How does an antibody grip a surface where charge and grease sit side by side? Our target, the UPF0250 protein C8D91_1698 from Pseudomonadota, presents strands bearing lysine and arginine next to aromatic and aliphatic side chains, bordered by helical and loop residues. A binder has to cover the oily parts without stranding the charges away from water.

The target sequence is: MIEMTDDIKEPNGFEFPCEYPVKAMGPNTDEFVKKITELVRQHAPEVSSNSVHSRVSSTGKYISVTVLVYAHSRNHLINIYQDLRADKEVVWTL

We start from this antibody Fv: VH: QVQLVQSGAEVKKPGSSVKVSCKASGYDDVTYDIHWVRQAPGQGLEWMGWIDIDIGVKQYNEKFKGRVTITADKSTSTAYMELSSLRSEDTAVYYCAREVFGLDYWGQGTTVTVSS VL: DIQMTQSPSSLSASVGDRVTITCKASQNIDRQLAWYQQKPGKAPKSLISSATTLQSGVPSRFSGSGSGTDFTLTISSLQPEDFATYFCQQGYLPPYTFGQGTKVEIK

Co-folded model of the target and the binder:
């Protein structure tokens, strides 16, 4: 059996740099959305309002905030997630 | 209530492609993240990737990058997973699952059999 | 990749027994851990998210504990419907890997 291994660029983990959707969930407040955006922007200064999407839970209790970042390395992402997960209001990340 | 309904079983030859659909209904929550997970016979669970069907952002397990394509149709609340260049070891049940604080609802699974 | 290792791979127990299943992550995953139950021929069913949060409709005999690298699923009093395979999954960094599973069998 040959090959299915053509010369396609395959898949040994992330190819950096890349666009990466960082997602955090927490209380449904404007302050939370701004806080998540700013925490991410400290590591990814290119982040703008166009990079941020949010959605509110059906009960109105929670919001998910997705921030599209241009990730330079695995450590770049780890640093972002460390700051997000250190925040007391962040309930879940993806 | 939430339901994830997947397309039916497929029998495929090596080297071909398969596209599995996952239609979400009764959906009413904070995320529209659909994950794809497969399980080979007698084996554990293997995460393949996810898509947010509302905004189209996605991630792949690097193991499958280049062979897997995950897409969504927001207007029908349907996610799709296409796996190309099929091999016999791709024989598995393919599940879609919704992410809201973990994978809280799962589709019924789609059996894909790859044989010559 | 973050490796998730479950112990034991299988166990035999009687109705009424207290059952403990462990899941160890190869690195810190904070509390980004979920537990699932799977019966033969069926899709997995969510039990616990965020290491300790019981999912809606899951009986209170199920509980989860742990953070960092060491996590435990406990069934306080095993019932006939609890004979299944249990999986953990980390949600810390992709790929979002599963443990290899723990089969709980009737003694």
């Amino acid at each position: 059996m040959i090959e299915m291994t053509d010369d396609i660029k395959e898949p040994n983990g992330f190819e950096f740099p890349c666009e990466y959707p960082v997602k955090a969930m927490g209380p449904n407040t404007d302050e939370f959305v701004k806080k998540i955006t700013e925490l991410v922007r400290q590591h990814a200064p290119e982040v703008s309002s166009n990079s941020v999407h949010s959605r509110v839970s059906s009960t109105g209790k929670y919001i998910s905030v997705t921030v599209l970042v241009y990730a330079h390395s695995r450590n770049h992402l780890i640093n972002i997630y460390q700051d997000l997960r250190a925040d007391k209001e962040v309930v879940w990340t993806l | 209530q939430v339901q994830l309904v997947q397309s039916g079983a497929e029998v495929k030859k090596p080297g071909s492609s398969v596209k599995v659909s996952c239609k979400a209904s009764g959906y009413d929550d904070v995320t529209y993240d659909i994950h794809w997970v497969r399980q080979a016979p007698g084996q554990g669970l293997e995460w393949m990737g996810w898509i947010d069907i509302d905004i189209g952002v996605k991630q792949y397990n690097e193991k499958f990058k280049g062979r897997v394509t995950i897409t969504a149709d927001k207007s029908t609340s349907t996610a799709y997973m296409e796996l190309s260049s099929l091999r016999s070891e791709d024989t598995a049940v393919y599940y879609c699952a919704r992410e809201v604080f973990g994978l809280d609802y799962w589709g019924q699974g789609t059996t894909v059999t790859v044989s010559s | 990749d973050i490796q998730m290792t479950q112990s034991p791979s299988s166990l035999s127990a009687s109705v009424g027994d207290r059952v403990t299943i462990t899941c160890k992550a190869s690195q810190n995953i904070d509390r980004q851990l979920a537990w699932y139950q799977q019966k033969p021929g069926k899709a997995p069913k969510s039990l616990i998210s965020s290491a300790t949060t019981l999912q809606s409709g899951v009986p209170s005999r199920f509980s989860g504990s742990g953070s960092g690298t060491d996590f435990t699923l406990t069934i306080s009093s095993l019932q006939p419907e609890d004979f299944a395979t249990y999986f953990c999954q980390q949600g810390y960094l992709p790929p979002y890997t599963f443990g290899q599973g723990t089969k709980v069998e009737i003694k």

Every structure and every effect on binding here is computed by a model, not measured. Residues are numbered sequentially along each chain.

## Heavy-chain Asp52

We begin by changing heavy-chain aspartate 52 to glutamate. The aspartate, in CDR-H2, forms a salt bridge with target Lys23. Computed binding stays about level, so the starting design remains the current lead. The longer acid pairs with target Arg55 instead and the antibody shifts, apparently trading one bridge for another.

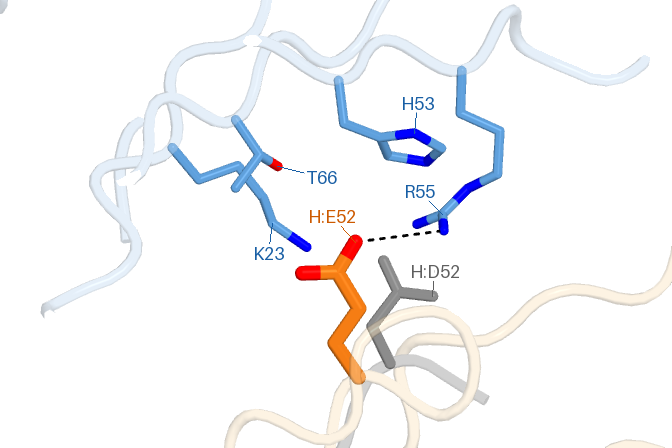
Heavy-chain aspartate 52 (gray) to glutamate (orange), with target Lys23, His53, Arg55 and Thr66 in blue. Only one of the repeated predictions is pictured each time, with dashes for its possible hydrogen bonds; only those that persist from model to model count as bonds in the text.

## Heavy-chain Asp33

Target Lys23 also pairs with an acid in CDR-H1, and we reverse that charge: heavy-chain aspartate 33 to lysine. This mutant is predicted to bind worse and is dropped. The model cannot place it reliably, though repulsion between the lysines is a plausible cause.

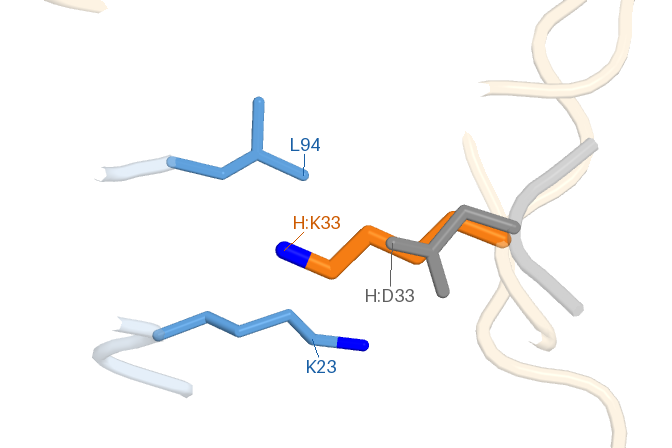
Heavy-chain aspartate 33 to lysine, laid onto the earlier pose beside target Lys23 and Leu94.

## An amide at 33

What about heavy-chain aspartate 33 to asparagine, which removes the charge facing target Lys23 but keeps the shape? Predicted binding hardly moves, and the aspartate stays. Asparagine and heavy-chain Trp50 both rest against that lysine, suggesting that a small polar group can suffice.

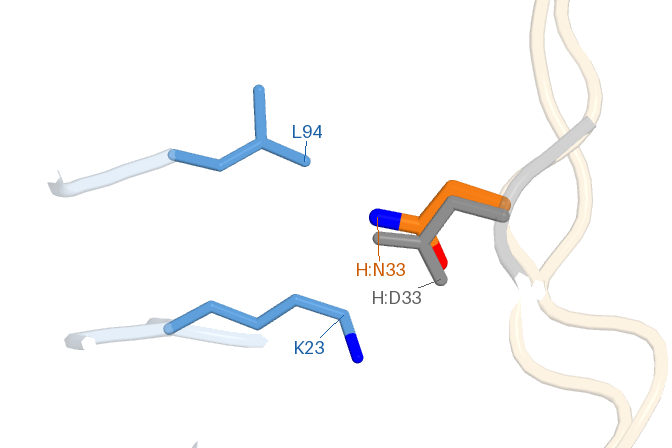
Heavy-chain aspartate 33 to asparagine, near target Lys23 and Leu94.

## Heavy-chain Asp54

Next comes heavy-chain aspartate 54 to tryptophan, replacing a CDR-H2 salt bridge to target Arg55. Computed binding is essentially unchanged, so the current lead stands. The ring lies against the same arginine, and that packing may offset the lost charge pair.

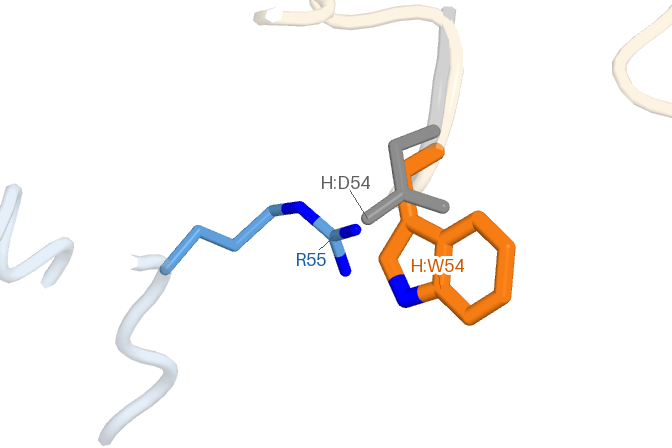
Heavy-chain aspartate 54 to tryptophan, beside target Arg55.

## Heavy-chain Glu99

In CDR-H3 we change heavy-chain glutamate 99 to glutamine. The glutamate hydrogen-bonds to target Trp92. Computed binding goes up, and this becomes the current lead. Glutamine packs against target Leu94, while heavy-chain Asp33 and Trp50 settle against target Lys23. A neutral amide is probably cheaper to bury beside this oily patch than an acid.

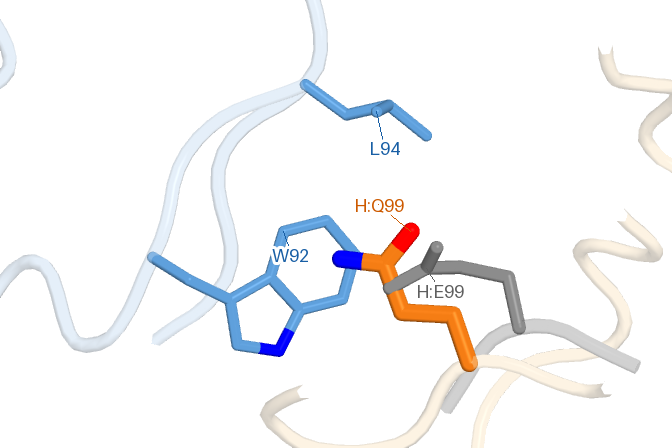
Heavy-chain glutamate 99 to glutamine, with target Trp92 and Leu94.

## Heavy-chain Phe101

In the same loop, take heavy-chain phenylalanine 101 to tyrosine. The phenylalanine touches target Met25, Val91 and Trp92. This mutant is a better predicted binder, and we carry it forward. Of those partners, tyrosine retains only Val91, so the contacts do not explain the gain.

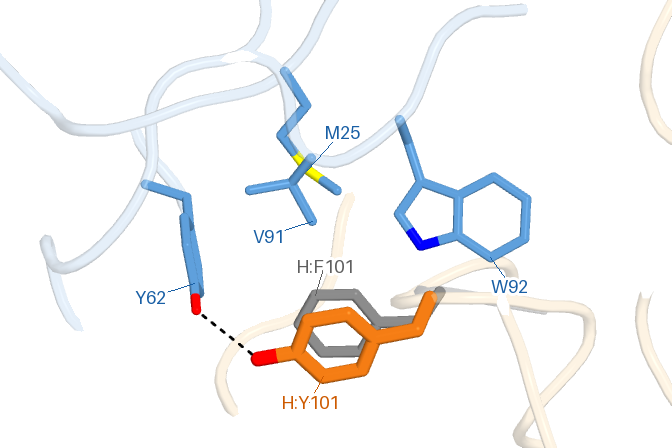
Heavy-chain phenylalanine 101 to tyrosine, among target Met25, Tyr62, Val91 and Trp92.

## A mutation in each chain

Now we combine heavy-chain glutamine 99 to valine with light-chain leucine 93 to aspartate. The glutamine touches target Leu94, and the leucine, in CDR-L3, touches target Ile78. Computed binding goes down sharply, and neither is kept. The pose moves, valine finds no lasting partner, and aspartate bridges to target Arg74. Lost packing may outweigh that bridge, but we cannot separate the mutations' effects.

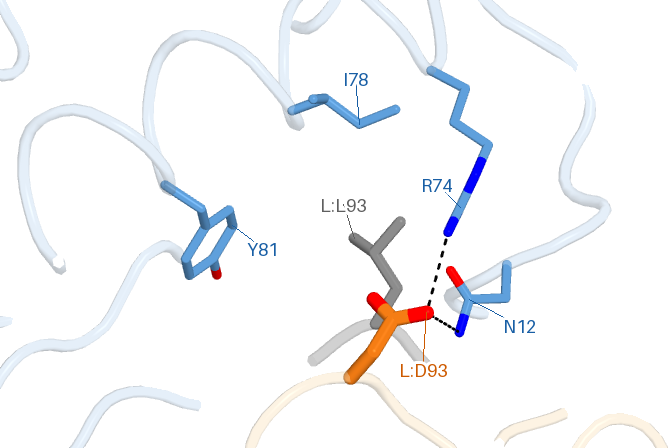
Light-chain leucine 93 to aspartate, with target Asn12, Arg74, Ile78 and Tyr81.

## A leucine at 33

Consider heavy-chain aspartate 33 to leucine. In the current lead, the aspartate bridges to target Lys23 and packs against both it and target Leu94. The mutation is predicted to impair binding, so we leave it behind. Leucine touches both residues too, but offers the lysine no polar partner, which is the likely cost.

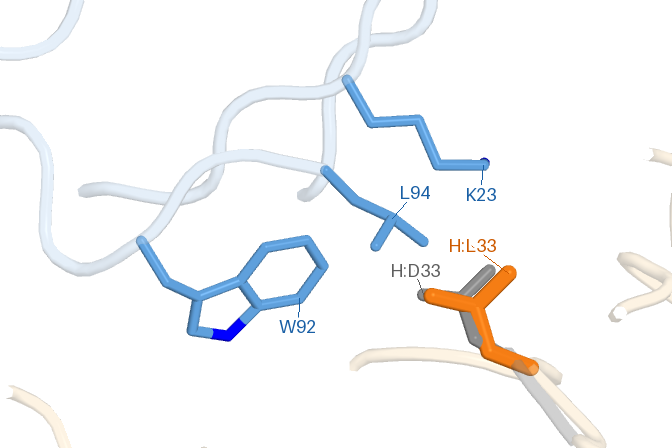
Heavy-chain aspartate 33 to leucine, near target Lys23, Trp92 and Leu94.

## A ring at 52

Heavy-chain aspartate 52 to tyrosine replaces the other acid paired with target Lys23. The mutant is predicted to bind far worse, and the aspartate remains. No dependable pose emerges. Since glutamate is tolerated here, the trouble could be lost charge, the ring's bulk, or both.

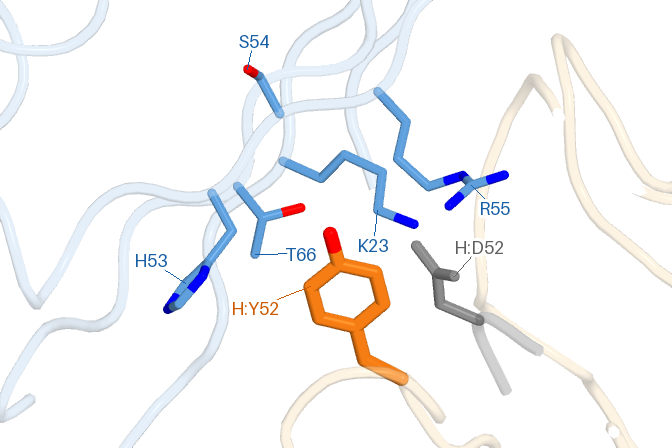
Heavy-chain aspartate 52 to tyrosine, with target Lys23, His53, Arg55 and Thr66.

## Heavy-chain Asp29

Back in CDR-H1, we change heavy-chain aspartate 29 to glutamate. The aspartate hydrogen-bonds to target Ser57 and Thr59 and lies against Thr59 and Tyr62. Computed binding holds steady, and we keep the current lead. Glutamate only grazes target Ser57, so those loop contacts may matter little, or a new bridge from heavy-chain Lys65 to target Glu15 may compensate.

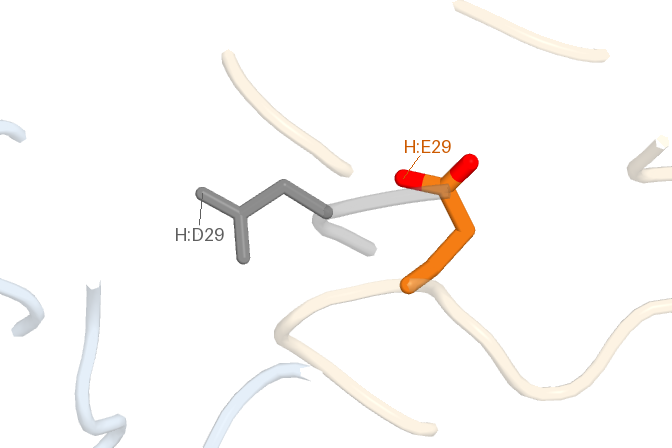
Heavy-chain aspartate 29 to glutamate, with the old binder laid onto the new pose.

## Light-chain Gln32

Over in CDR-L1, light-chain glutamine 32 to tyrosine alters a residue resting on target Arg85. We get a much poorer predicted binder and discard it. Tyrosine still touches the arginine, so the contacts give no clear explanation. Perhaps a rigid ring fits less comfortably than a flexible amide.

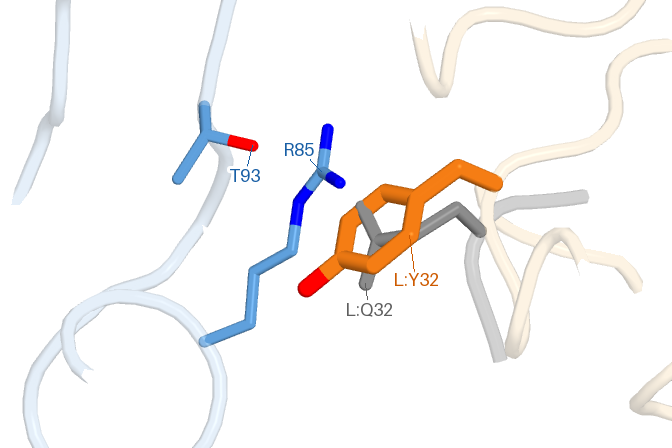
Light-chain glutamine 32 to tyrosine, beside target Arg85 and Thr93.

## Heavy-chain Val100

What happens with heavy-chain valine 100 to glycine? This CDR-H3 valine hydrogen-bonds to target Trp92 through its backbone. The mutation is predicted to improve binding and joins the current lead. Glycine merely brushes that tryptophan, but heavy-chain Gln99 now packs against it. Removing the branched side chain may let the loop seat its neighbor more snugly.

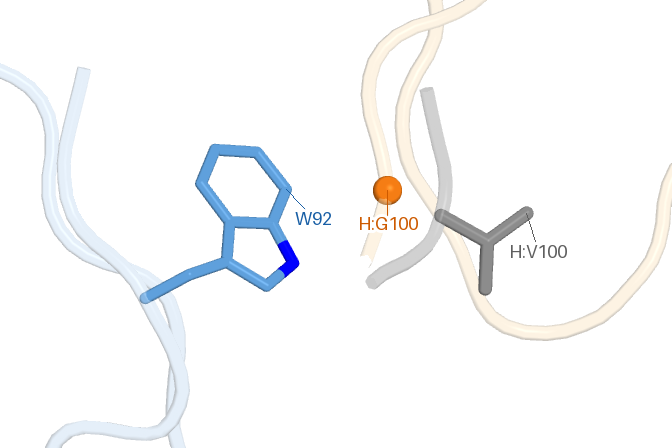
Heavy-chain valine 100 to glycine, next to target Trp92.

## Light-chain Gln32 and Gly91

Here light-chain glutamine 32 to tyrosine comes with light-chain glycine 91 to tyrosine, in CDR-L3. Both original residues meet target Arg85, glutamine by packing and glycine by a backbone hydrogen bond. Computed binding goes down steeply, and the current lead is unchanged. Both interactions survive, leaving the cause unclear. The mutation at 32 is costly alone, so we cannot judge the one at 91.

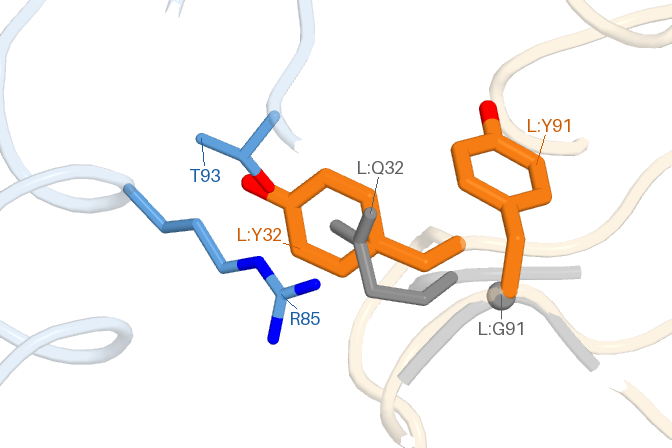
Light-chain glutamine 32 to tyrosine and glycine 91 to tyrosine, with target Arg85 and Thr93.

## Light-chain Tyr92 and Pro94

Further along CDR-L3, we pair light-chain tyrosine 92 to phenylalanine with light-chain proline 94 to leucine. The tyrosine touches target Ile78 and makes a backbone hydrogen bond to Arg85; the proline lies against target Phe14 and Tyr20. The pair is predicted to bind better, and both are kept. Phenylalanine preserves the tyrosine's contacts, while leucine touches target Phe14, as heavy-chain Gln59 now does. Greasier side chains may suit this hydrophobic flank, though neither mutation can claim the credit alone.

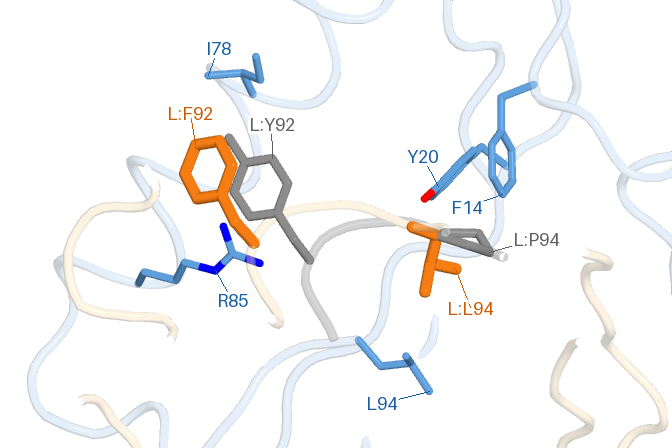
Light-chain tyrosine 92 to phenylalanine and proline 94 to leucine, with target Phe14, Tyr20, Ile78 and Arg85.

## Heavy-chain Trp50

Now take heavy-chain tryptophan 50 to glutamate. This CDR-H2 ring covers target Lys23 and Leu94. The mutation is predicted to impair binding severely, so tryptophan stays. Glutamate only skims target Pro21, the antibody shifts, and heavy-chain His35 loses target Leu94. The broad ring seems to provide support that an acid cannot, even near a lysine.

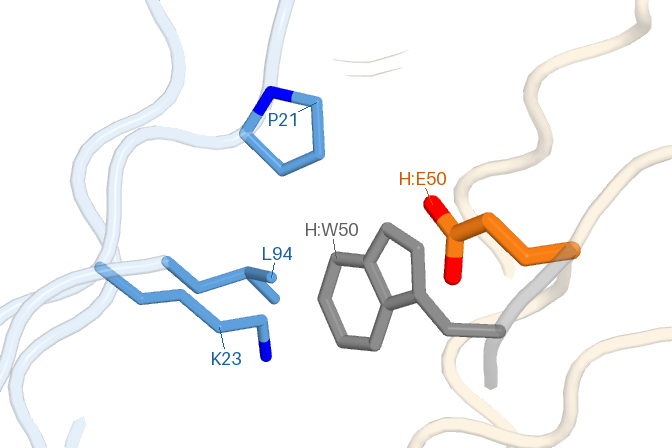
Heavy-chain tryptophan 50 to glutamate, near target Pro21, Lys23 and Leu94.

## A ring at 33

Heavy-chain aspartate 33 to phenylalanine revisits the acid that pairs with target Lys23 and touches target Leu94. This is a far poorer predicted binder, and we set it aside. The ring reaches target Lys23, Trp92 and Leu94, but heavy-chain Asp29 and His35 lose packing. Its bulk probably disturbs the loop while depriving the lysine of a polar partner.

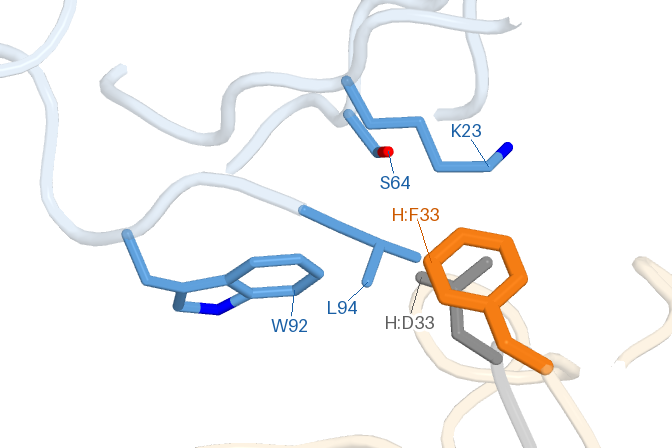
Heavy-chain aspartate 33 to phenylalanine, among target Lys23, Ser64, Trp92 and Leu94.

## What this target asks for

The best design overall is: VH: QVQLVQSGAEVKKPGSSVKVSCKASGYDDVTYDIHWVRQAPGQGLEWMGWIDIDIGVKQYNEKFKGRVTITADKSTSTAYMELSSLRSEDTAVYYCARQGYGLDYWGQGTTVTVSS VL: DIQMTQSPSSLSASVGDRVTITCKASQNIDRQLAWYQQKPGKAPKSLISSATTLQSGVPSRFSGSGSGTDFTLTISSLQPEDFATYFCQQGFLLPYTFGQGTKVEIK

It carries heavy-chain Gln99, Gly100 and Tyr101 with light-chain Phe92 and Leu94. It is predicted to bind far better than the start, with a confidently modelled interface.

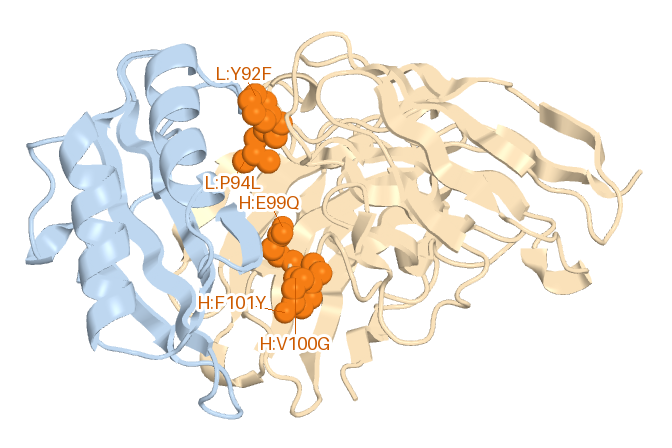
The final complex, with the target pale blue, the binder pale orange and the changed side chains as orange spheres.

The predictions favor an interface built around target Lys23 and Leu94. On the heavy chain, that means a small acid or amide at 33, an acid at 52 and tryptophan at 50. Beside target Val91, Trp92 and Leu94, they favor a neutral amide at heavy-chain 99, glycine at 100 and tyrosine at 101. Heavy-chain 29 and 54 appear more forgiving.

On the light chain, they favor glutamine at 32 against target Arg85 and, judging only from paired mutations, hydrophobic residues at 92 through 94 facing target Ile78 and Phe14.

They argue against a positive or greasy residue at heavy-chain 33, an acid at heavy-chain 50, and tyrosine at heavy-chain 52 or light-chain 32. The modelled preference is to give the target's lysine polar company and cover the oily surface beside it with uncharged side chains.